Biochemist: The target is a Miro domain-containing protein from Protostomia.

Target sequence: MVAFGSTQRKNVRILLVGDQGVGKTSLILSLVSEEFPEDVPPKAEEITIPANVTPEQVPTNIVDYSSTEQSDDILKEEIVKAHVICIVYAIDDEDSLERITTHWLPRIRGAVGEDQPQKPVVLVGNKVDLVDYSTINTVLGIMERFSEVESCVECSAKTLHNISEMFYYAQKAVLHPTSPLYIMEEQDVIIH

Starting binder: MEEYTIEIGDYIATLKREGNFFTFILERVSKDGKRKPRVAGSIFEDNFEEAKEEFLEDVDYLLR

Predicted complex (target, then binder):
């Protein structure tokens, strides 16, 4: 018997988005292979991780969206299908960080629509090996402005720093849903 | 304000209440003593002891 007020989750679908050049595909491939890839295609094929090798015993699909290979209509479809969205930026690229709030978060909200719950978002700061500073204080401001942003991990596909941790937080965001505020708002609808 | 800090090796992790849930930050202390946050996250628990339990599990995972 499942717990009261929760549904049994059959799978976790993770969509990765981000600007060209942030290292998104390298990051996905590093997660799967535990090595930094030497030859990176423009888009990784969808990856299925079996339940028995995940911390939560739930099968996981990882989807790479490529703005150079795929249309914006495909992006909308993948946002709607996703259970969690990872927005990847490069720590050494201020423009990619800025586009989280000027492009990616608005695009995700637009695709989901106001009638539906927001998708949980994890921010992923790639290329931490290239800098001696942190973007986390800036991200805390983003998390205050956009409640769907639940965590941020700074990582490096090249050094494999925090790669499995990114996956952990993406899966956790789905399996431990957002605050009761969404649930209470749906329950407050009065029908006579 | 409910807050809890733990230091493990070169890392400092801090849990802090944010209304009806908690946030945490994981910082790395470099050899020159500067603290650089690397992870931020939310823990959707209202009870401090339950939030602290989840926080410690996250820290353990992050540092292994």
């Amino acid at each position: 018997m499942v717990a009261f007020g929760s549904t049994q989750r059959k799978n976790v679908r993770i969509l990765l988005v981000g600007d060209q050049g942030v290292g998104k595909t390298s990051l996905i491939l590093s997660l799967v292979s535990e090595e930094f890839p030497e030859d990176v295609p423009p888009k990784a094929e969808e990856i299925t991780i079996p339940a028995n090798v995940t911390p939560e015993q739930v099968p996981t699909n990882i989807v790479d969206y490529s703005s150079t290979e795929q249309s914006d209509d495909i992006l909308k479809e993948e946002i709607v299908k996703a259970h969690v969205i990872c927005i990847v930026y490069a720590i050494d690229d201020e423009d990619s960080l800025e586009r989280i709030t000027t492009h990616w978060l608005p695009r995700i909200r637009g695709a989901v629509g106001e009638d539906q719950p927001q998708k949980p978002v994890v921010l992923v700061g790639n290329k931490v090996d290239l800098v001696d500073y942190s973007t986390i204080n800036t991200v805390l401001g983003i998390m205050e402005r956009f409640s769907e942003v639940e965590s941020c991990v700074e990582c490096s596909a090249k050094t494999l720093h925090n790669i499995s941790e990114m996956f952990y937080y993406a899966q956790k965001a789905v399996l431990h849903p957002t605050s009761p505020l969404y649930i209470m708002e749906e329950q407050d609808v009065i029908i006579h | 304000m409910e807050e809890y800090t733990i230091e493990i090796g070169d890392y400092i992790a801090t849990l802090k209440r944010e209304g009806n849930f908690f946030t945490f930050i994981l910082e790395r202390v470099s050899k020159d003593g500067k603290r650089k946050p690397r992870v931020a996250g939310s823990i959707f628990e209202d009870n401090f002891e339950e939030a602290k339990e989840e926080f410690l599990e996250d820290v353990d995972y992050l540092l292994r």

All structures and binding changes here are predictions, not measurements.

The first candidate combines p.Glu18Val, p.Pro37Leu, p.Gly41Met and p.Phe44Tyr. Binder Glu18 has no steady contact, Pro37 touches target Ser134 and Ile136, Gly41 grazes Met143, Glu150 and Ser151, and loop residue Phe44 meets Glu150. Is affinity enhanced over the starting design?

Structural biologist: Yes, predicted affinity is enhanced, making this the reference. The binder shifts: its Val18 meets target Leu140 and Glu144, Leu37 meets Ile136 and Glu154, Met41 meets Ser151, Tyr169 and Lys172, and Tyr44 meets Thr178 and Pro180. Added nonpolar contact may help, but no single substitution can take the credit.

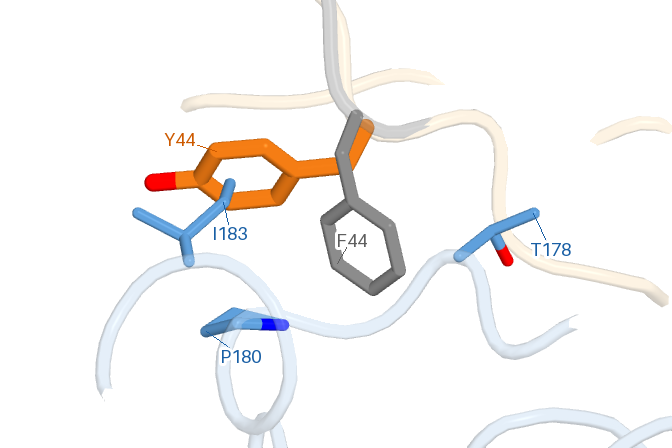
Binder p.Phe44Tyr near target Thr178, Pro180 and Ile183, with the old side chain gray, the new orange and target residues blue. In every panel, a dashed line is a polar contact in that particular model; the description keeps to bonds found in a majority of the models.

Biochemist: Leu37, on the binder's fourth strand, rests against target Ile136 and Glu154. Is p.Leu37Val bad news for binding?

Structural biologist: Yes, very bad news in the prediction. No reliable bound arrangement emerges, perhaps because valine lacks leucine's reach.

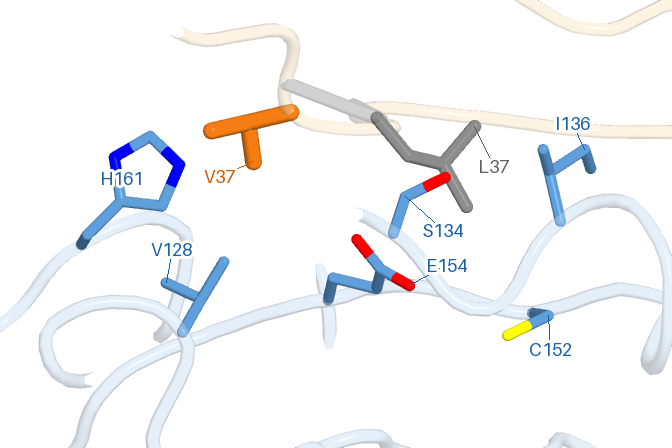
p.Leu37Val on the reference pose, near target Ile136 and Glu154.

Biochemist: On that strand, Met41 contacts target Ser151, Tyr169 and Lys172. Does p.Met41Asn reduce affinity?

Structural biologist: Yes, predicted affinity falls sharply, and the binder cannot be placed confidently. A short polar amide probably suits the surface around Tyr169 poorly.

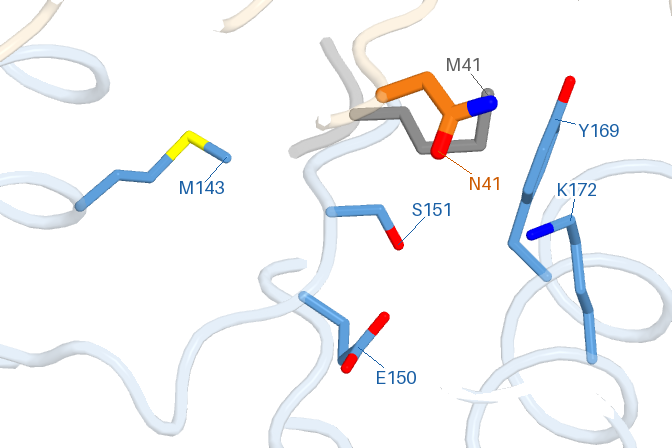
p.Met41Asn on the reference pose, near target Ser151, Tyr169 and Lys172.

Biochemist: Thr23, on the binder's third strand, touches target Leu140 and Met143. Predict the consequence of p.Thr23Ile for target engagement.

Structural biologist: Probably no change. Isoleucine keeps both contacts, suggesting the threonine hydroxyl is dispensable. Binder Ser42 loses a hydrogen bond to the target's Val149 backbone. Thr23 stays.

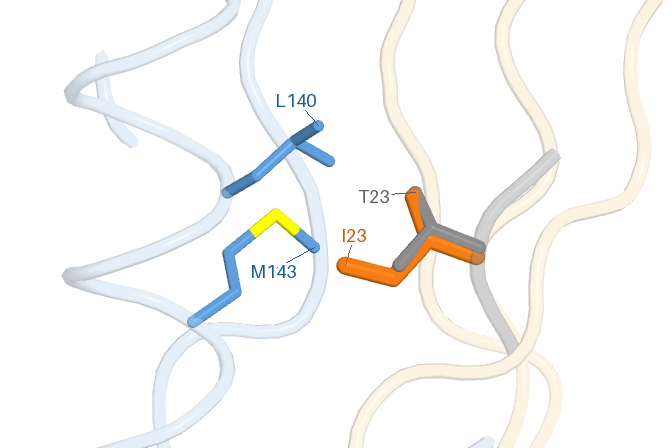
p.Thr23Ile beside target Leu140 and Met143.

Biochemist: The binder's Tyr44 lies against target Thr178 and Pro180. Does p.Tyr44Lys enhance affinity over the reference?

Structural biologist: No, computed affinity is comparable. Lysine touches target Thr178 and Ser179 and hydrogen-bonds to the Ser147 backbone, while the Ser42 bond to Val149 again disappears. An aromatic ring seems optional here, though Tyr44 is retained.

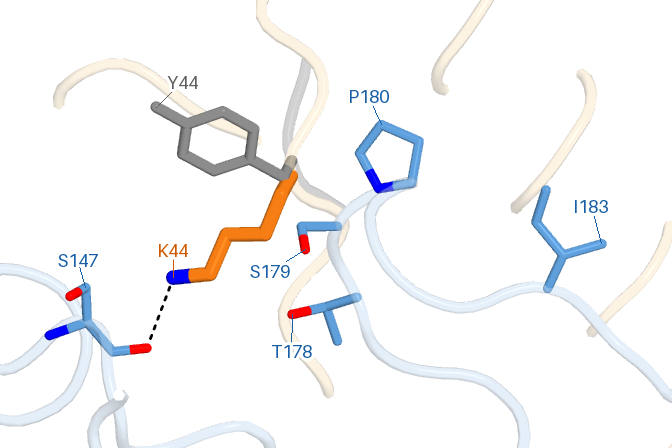
p.Tyr44Lys among target Ser147, Thr178, Ser179 and Pro180.

Biochemist: Lys16, on the binder's second strand, only brushes target Leu140. Is p.Lys16Glu bad news?

Structural biologist: Yes, it is predicted to weaken binding. The binder sits differently, and glutamate finds no steady partner. Charge reversal may matter, but the contacts don't explain the loss.

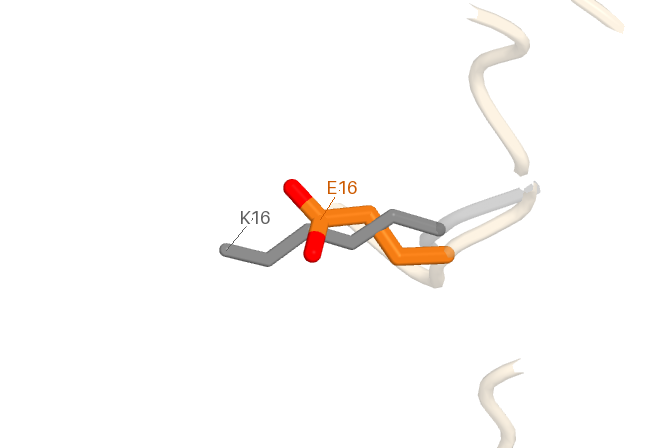
p.Lys16Glu, with the old binder overlaid on the new pose and no target residue close enough to draw.

Biochemist: Arg38, on the binder's fourth strand, forms a salt bridge with target Glu165 and hydrogen-bonds to Asn162. Does p.Arg38Glu reduce affinity?

Structural biologist: No, modelled affinity increases, and this becomes the reference. Glu38 hydrogen-bonds to target His161 and Asn162 and pairs backbones with Glu154, while binder Tyr61 gains contact with Tyr168. These interactions apparently outweigh the lost salt bridge.

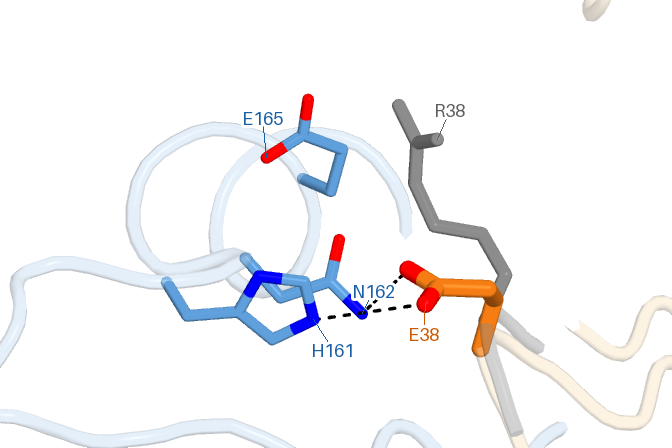
p.Arg38Glu near target His161, Asn162 and Glu165.

Biochemist: Binder Ala40 pairs its backbone with target strand residue Cys152. What do you predict for p.Ala40Gly?

Structural biologist: Probably weaker engagement. The pairing survives and binder Asp58 gains a salt bridge to target Lys172, but Thr23 loses touch with Met143. Removing the methyl may leave a gap or loosen the strand.

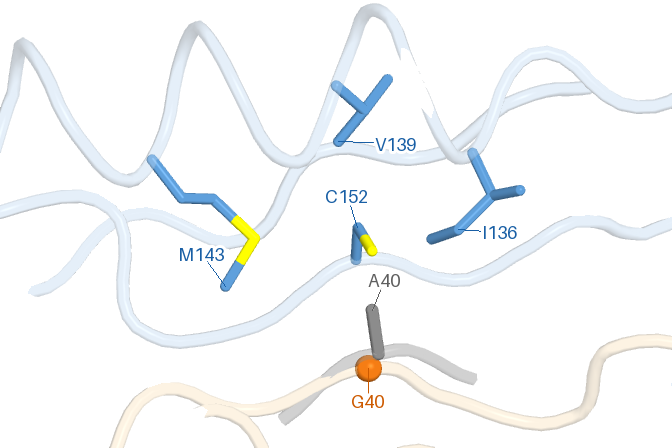
p.Ala40Gly near target Ile136, Val139, Met143 and Cys152.

Biochemist: Returning to binder Leu37, against target Ile136 and Glu154, does p.Leu37Ala enhance affinity?

Structural biologist: No, predicted affinity is greatly diminished, with no dependable docking. A methyl presumably fills too little of leucine's space.

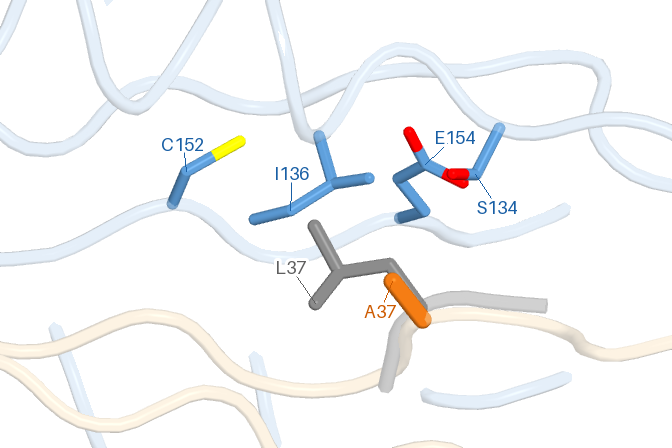
p.Leu37Ala on the reference pose, near target Ile136 and Glu154.

Biochemist: Is p.Leu37Trp, replacing the same leucine at those contacts, bad news?

Structural biologist: Yes, the predicted loss is large, again without a trustworthy complex. The indole may be too bulky, so hydrophobicity alone seems insufficient.

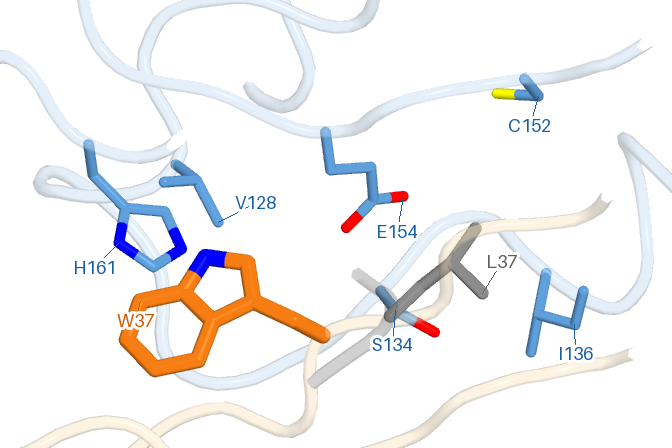
p.Leu37Trp on the reference pose, near target Ile136, Glu154 and His161.

Biochemist: Val18, on the binder's second strand, touches target helix residues Leu140 and Glu144. Does p.Val18His reduce affinity?

Structural biologist: No, computed affinity seems steady. Histidine gives up Leu140 but hydrogen-bonds to Glu144, plausibly an even trade. Elsewhere, binder Glu54 gains a salt bridge to target Lys172, and Thr23 loses Met143. Val18 stays.

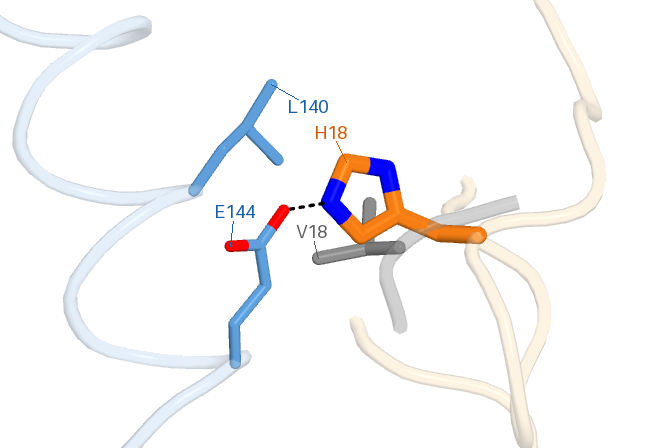
p.Val18His beside target Leu140 and Glu144.

Biochemist: Predict the consequence of p.Ala40Glu, where the binder's backbone pairs with target Cys152.

Structural biologist: Probably much weaker engagement, with no convincing binding mode. Glutamate would likely crowd a charge against the target's nonpolar Ile136, Val139 and Met143.

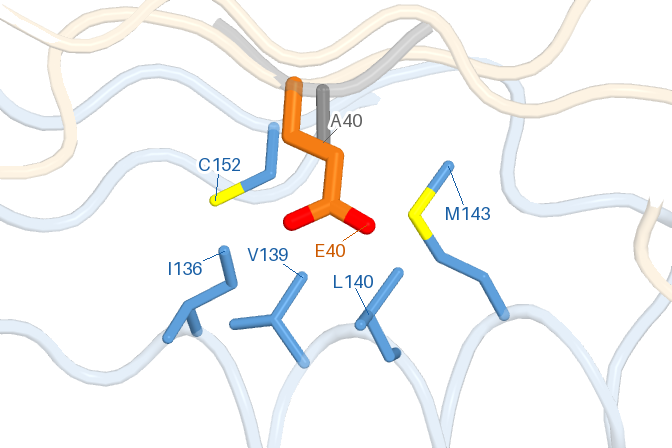
p.Ala40Glu near target Ile136, Val139, Leu140, Met143 and Cys152.

Biochemist: The next candidate combines p.Ile25His, p.Lys36Gly, p.Leu37Gln and p.Glu38Leu. Binder Ile25 touches target Ile136 and Leu140, Lys36 hydrogen-bonds to the Val128 and Val131 backbones, Leu37 meets Ile136 and Glu154, and Glu38 bonds to His161, Asn162 and Glu154. Is affinity enhanced?

Structural biologist: No, it is predicted to be severely diminished, and the binder's placement is uncertain. Two nonpolar side chains turn polar and two hydrogen-bonding ones disappear, but their effects cannot be separated.

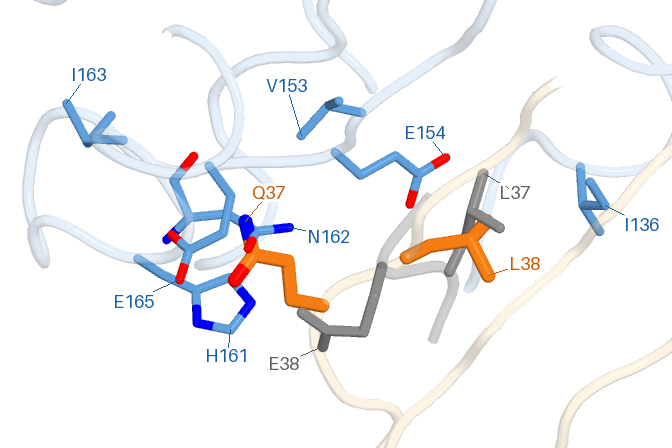
p.Leu37Gln and p.Glu38Leu on the reference pose, near target Ile136, Glu154, His161 and Asn162.

Biochemist: Is p.Leu37Ile bad news, given the leucine's contacts with target Ile136 and Glu154?

Structural biologist: Yes, very bad news for predicted binding. Isoleucine touches Ser134 and Ile136 but misses Glu154. Binder Val18, Thr23 and Ile25 also lose target Glu144, Met143 and Ile136, respectively. Branching nearer the backbone may unsettle the whole sheet's fit.

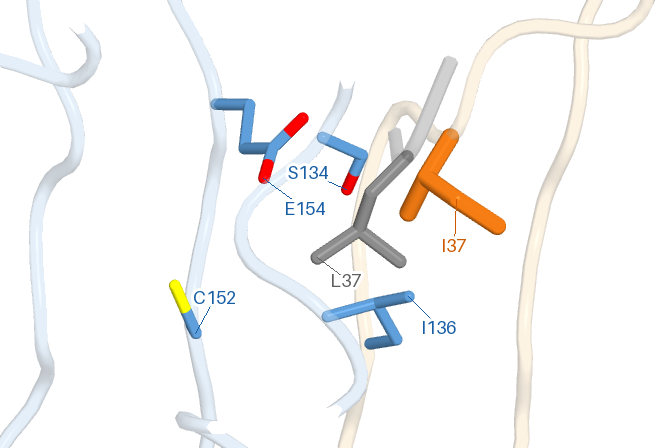
p.Leu37Ile near target Ser134, Ile136, Cys152 and Glu154.

Biochemist: Ser42, on the binder's fourth strand, pairs backbones with target Glu150. Does p.Ser42Met reduce affinity?

Structural biologist: No, predicted affinity rises, giving a new reference. Methionine keeps the pairing and nestles against target Met143 and Glu150, probably burying more nonpolar surface. Binder Tyr44 gains contact with Glu150 and a hydrogen bond to the Ser147 backbone, although Met41 loses Lys172.

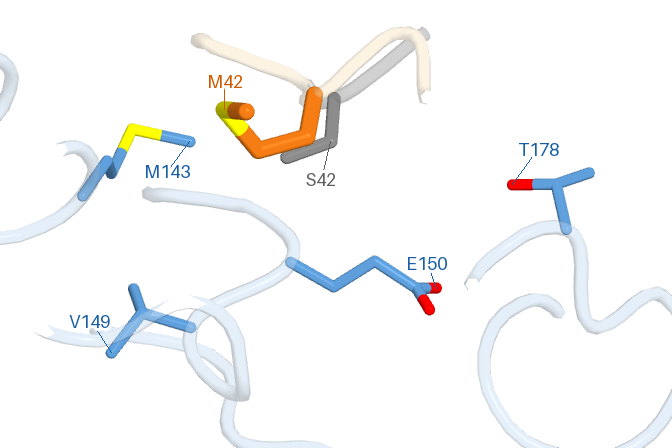
p.Ser42Met near target Met143, Val149, Glu150 and Thr178.

Biochemist: Binder Leu37 still contacts target Ile136 and Glu154. What do you predict for p.Leu37Met?

Structural biologist: Probably weaker engagement. The binder adopts a different pose, with Met37 against target Met143 and Glu144. A flexible, unbranched chain may hold leucine's site less well.

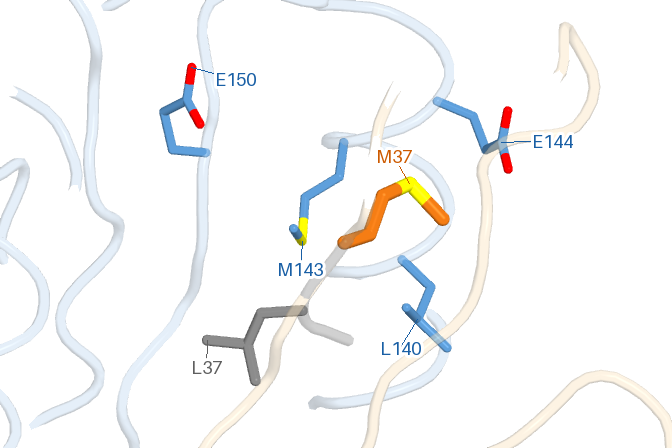
p.Leu37Met near target Met143 and Glu144, with the old binder overlaid on the new pose.

Biochemist: Which design is best overall?

Structural biologist: The one carrying p.Glu18Val, p.Pro37Leu, p.Arg38Glu, p.Gly41Met, p.Ser42Met and p.Phe44Tyr. It is predicted to bind far better than the starting design, with a confidently modelled interface.

Final binder: MEEYTIEIGDYIATLKRVGNFFTFILERVSKDGKRKLEVAMMIYEDNFEEAKEEFLEDVDYLLR

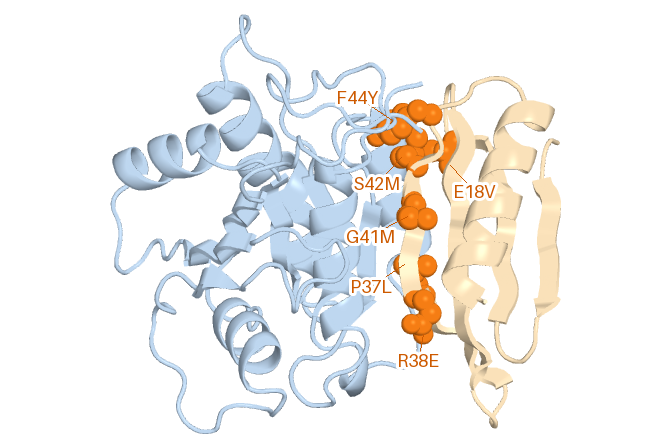
The final complex, with the target pale blue, the binder pale orange and substituted side chains as orange spheres.

Biochemist: What does this target want from a binder?

Structural biologist: The predictions favor a strand that pairs with the target's backbone at Cys152 and Glu150 and carries closely fitted side chains. On the binder, that means leucine at 37 against target Ile136 and Glu154, glutamate at 38 for His161 and Asn162, a small alanine at 40, and methionines at 41 and 42 against Tyr169 and Met143, respectively.

Around that strand, binder positions 18, 23 and 25 cover the target helix bearing Leu140, Lys34 and Lys36 engage the region from Val128 to Asp132, and Tyr61 and Leu62 meet Tyr168 and Tyr169. Positions 18, 23 and 44 each tolerate the alternative tried.

The predictions argue against shrinking, enlarging or reshaping binder Leu37, and against glycine or glutamate at 40, asparagine at 41 and glutamate at 16.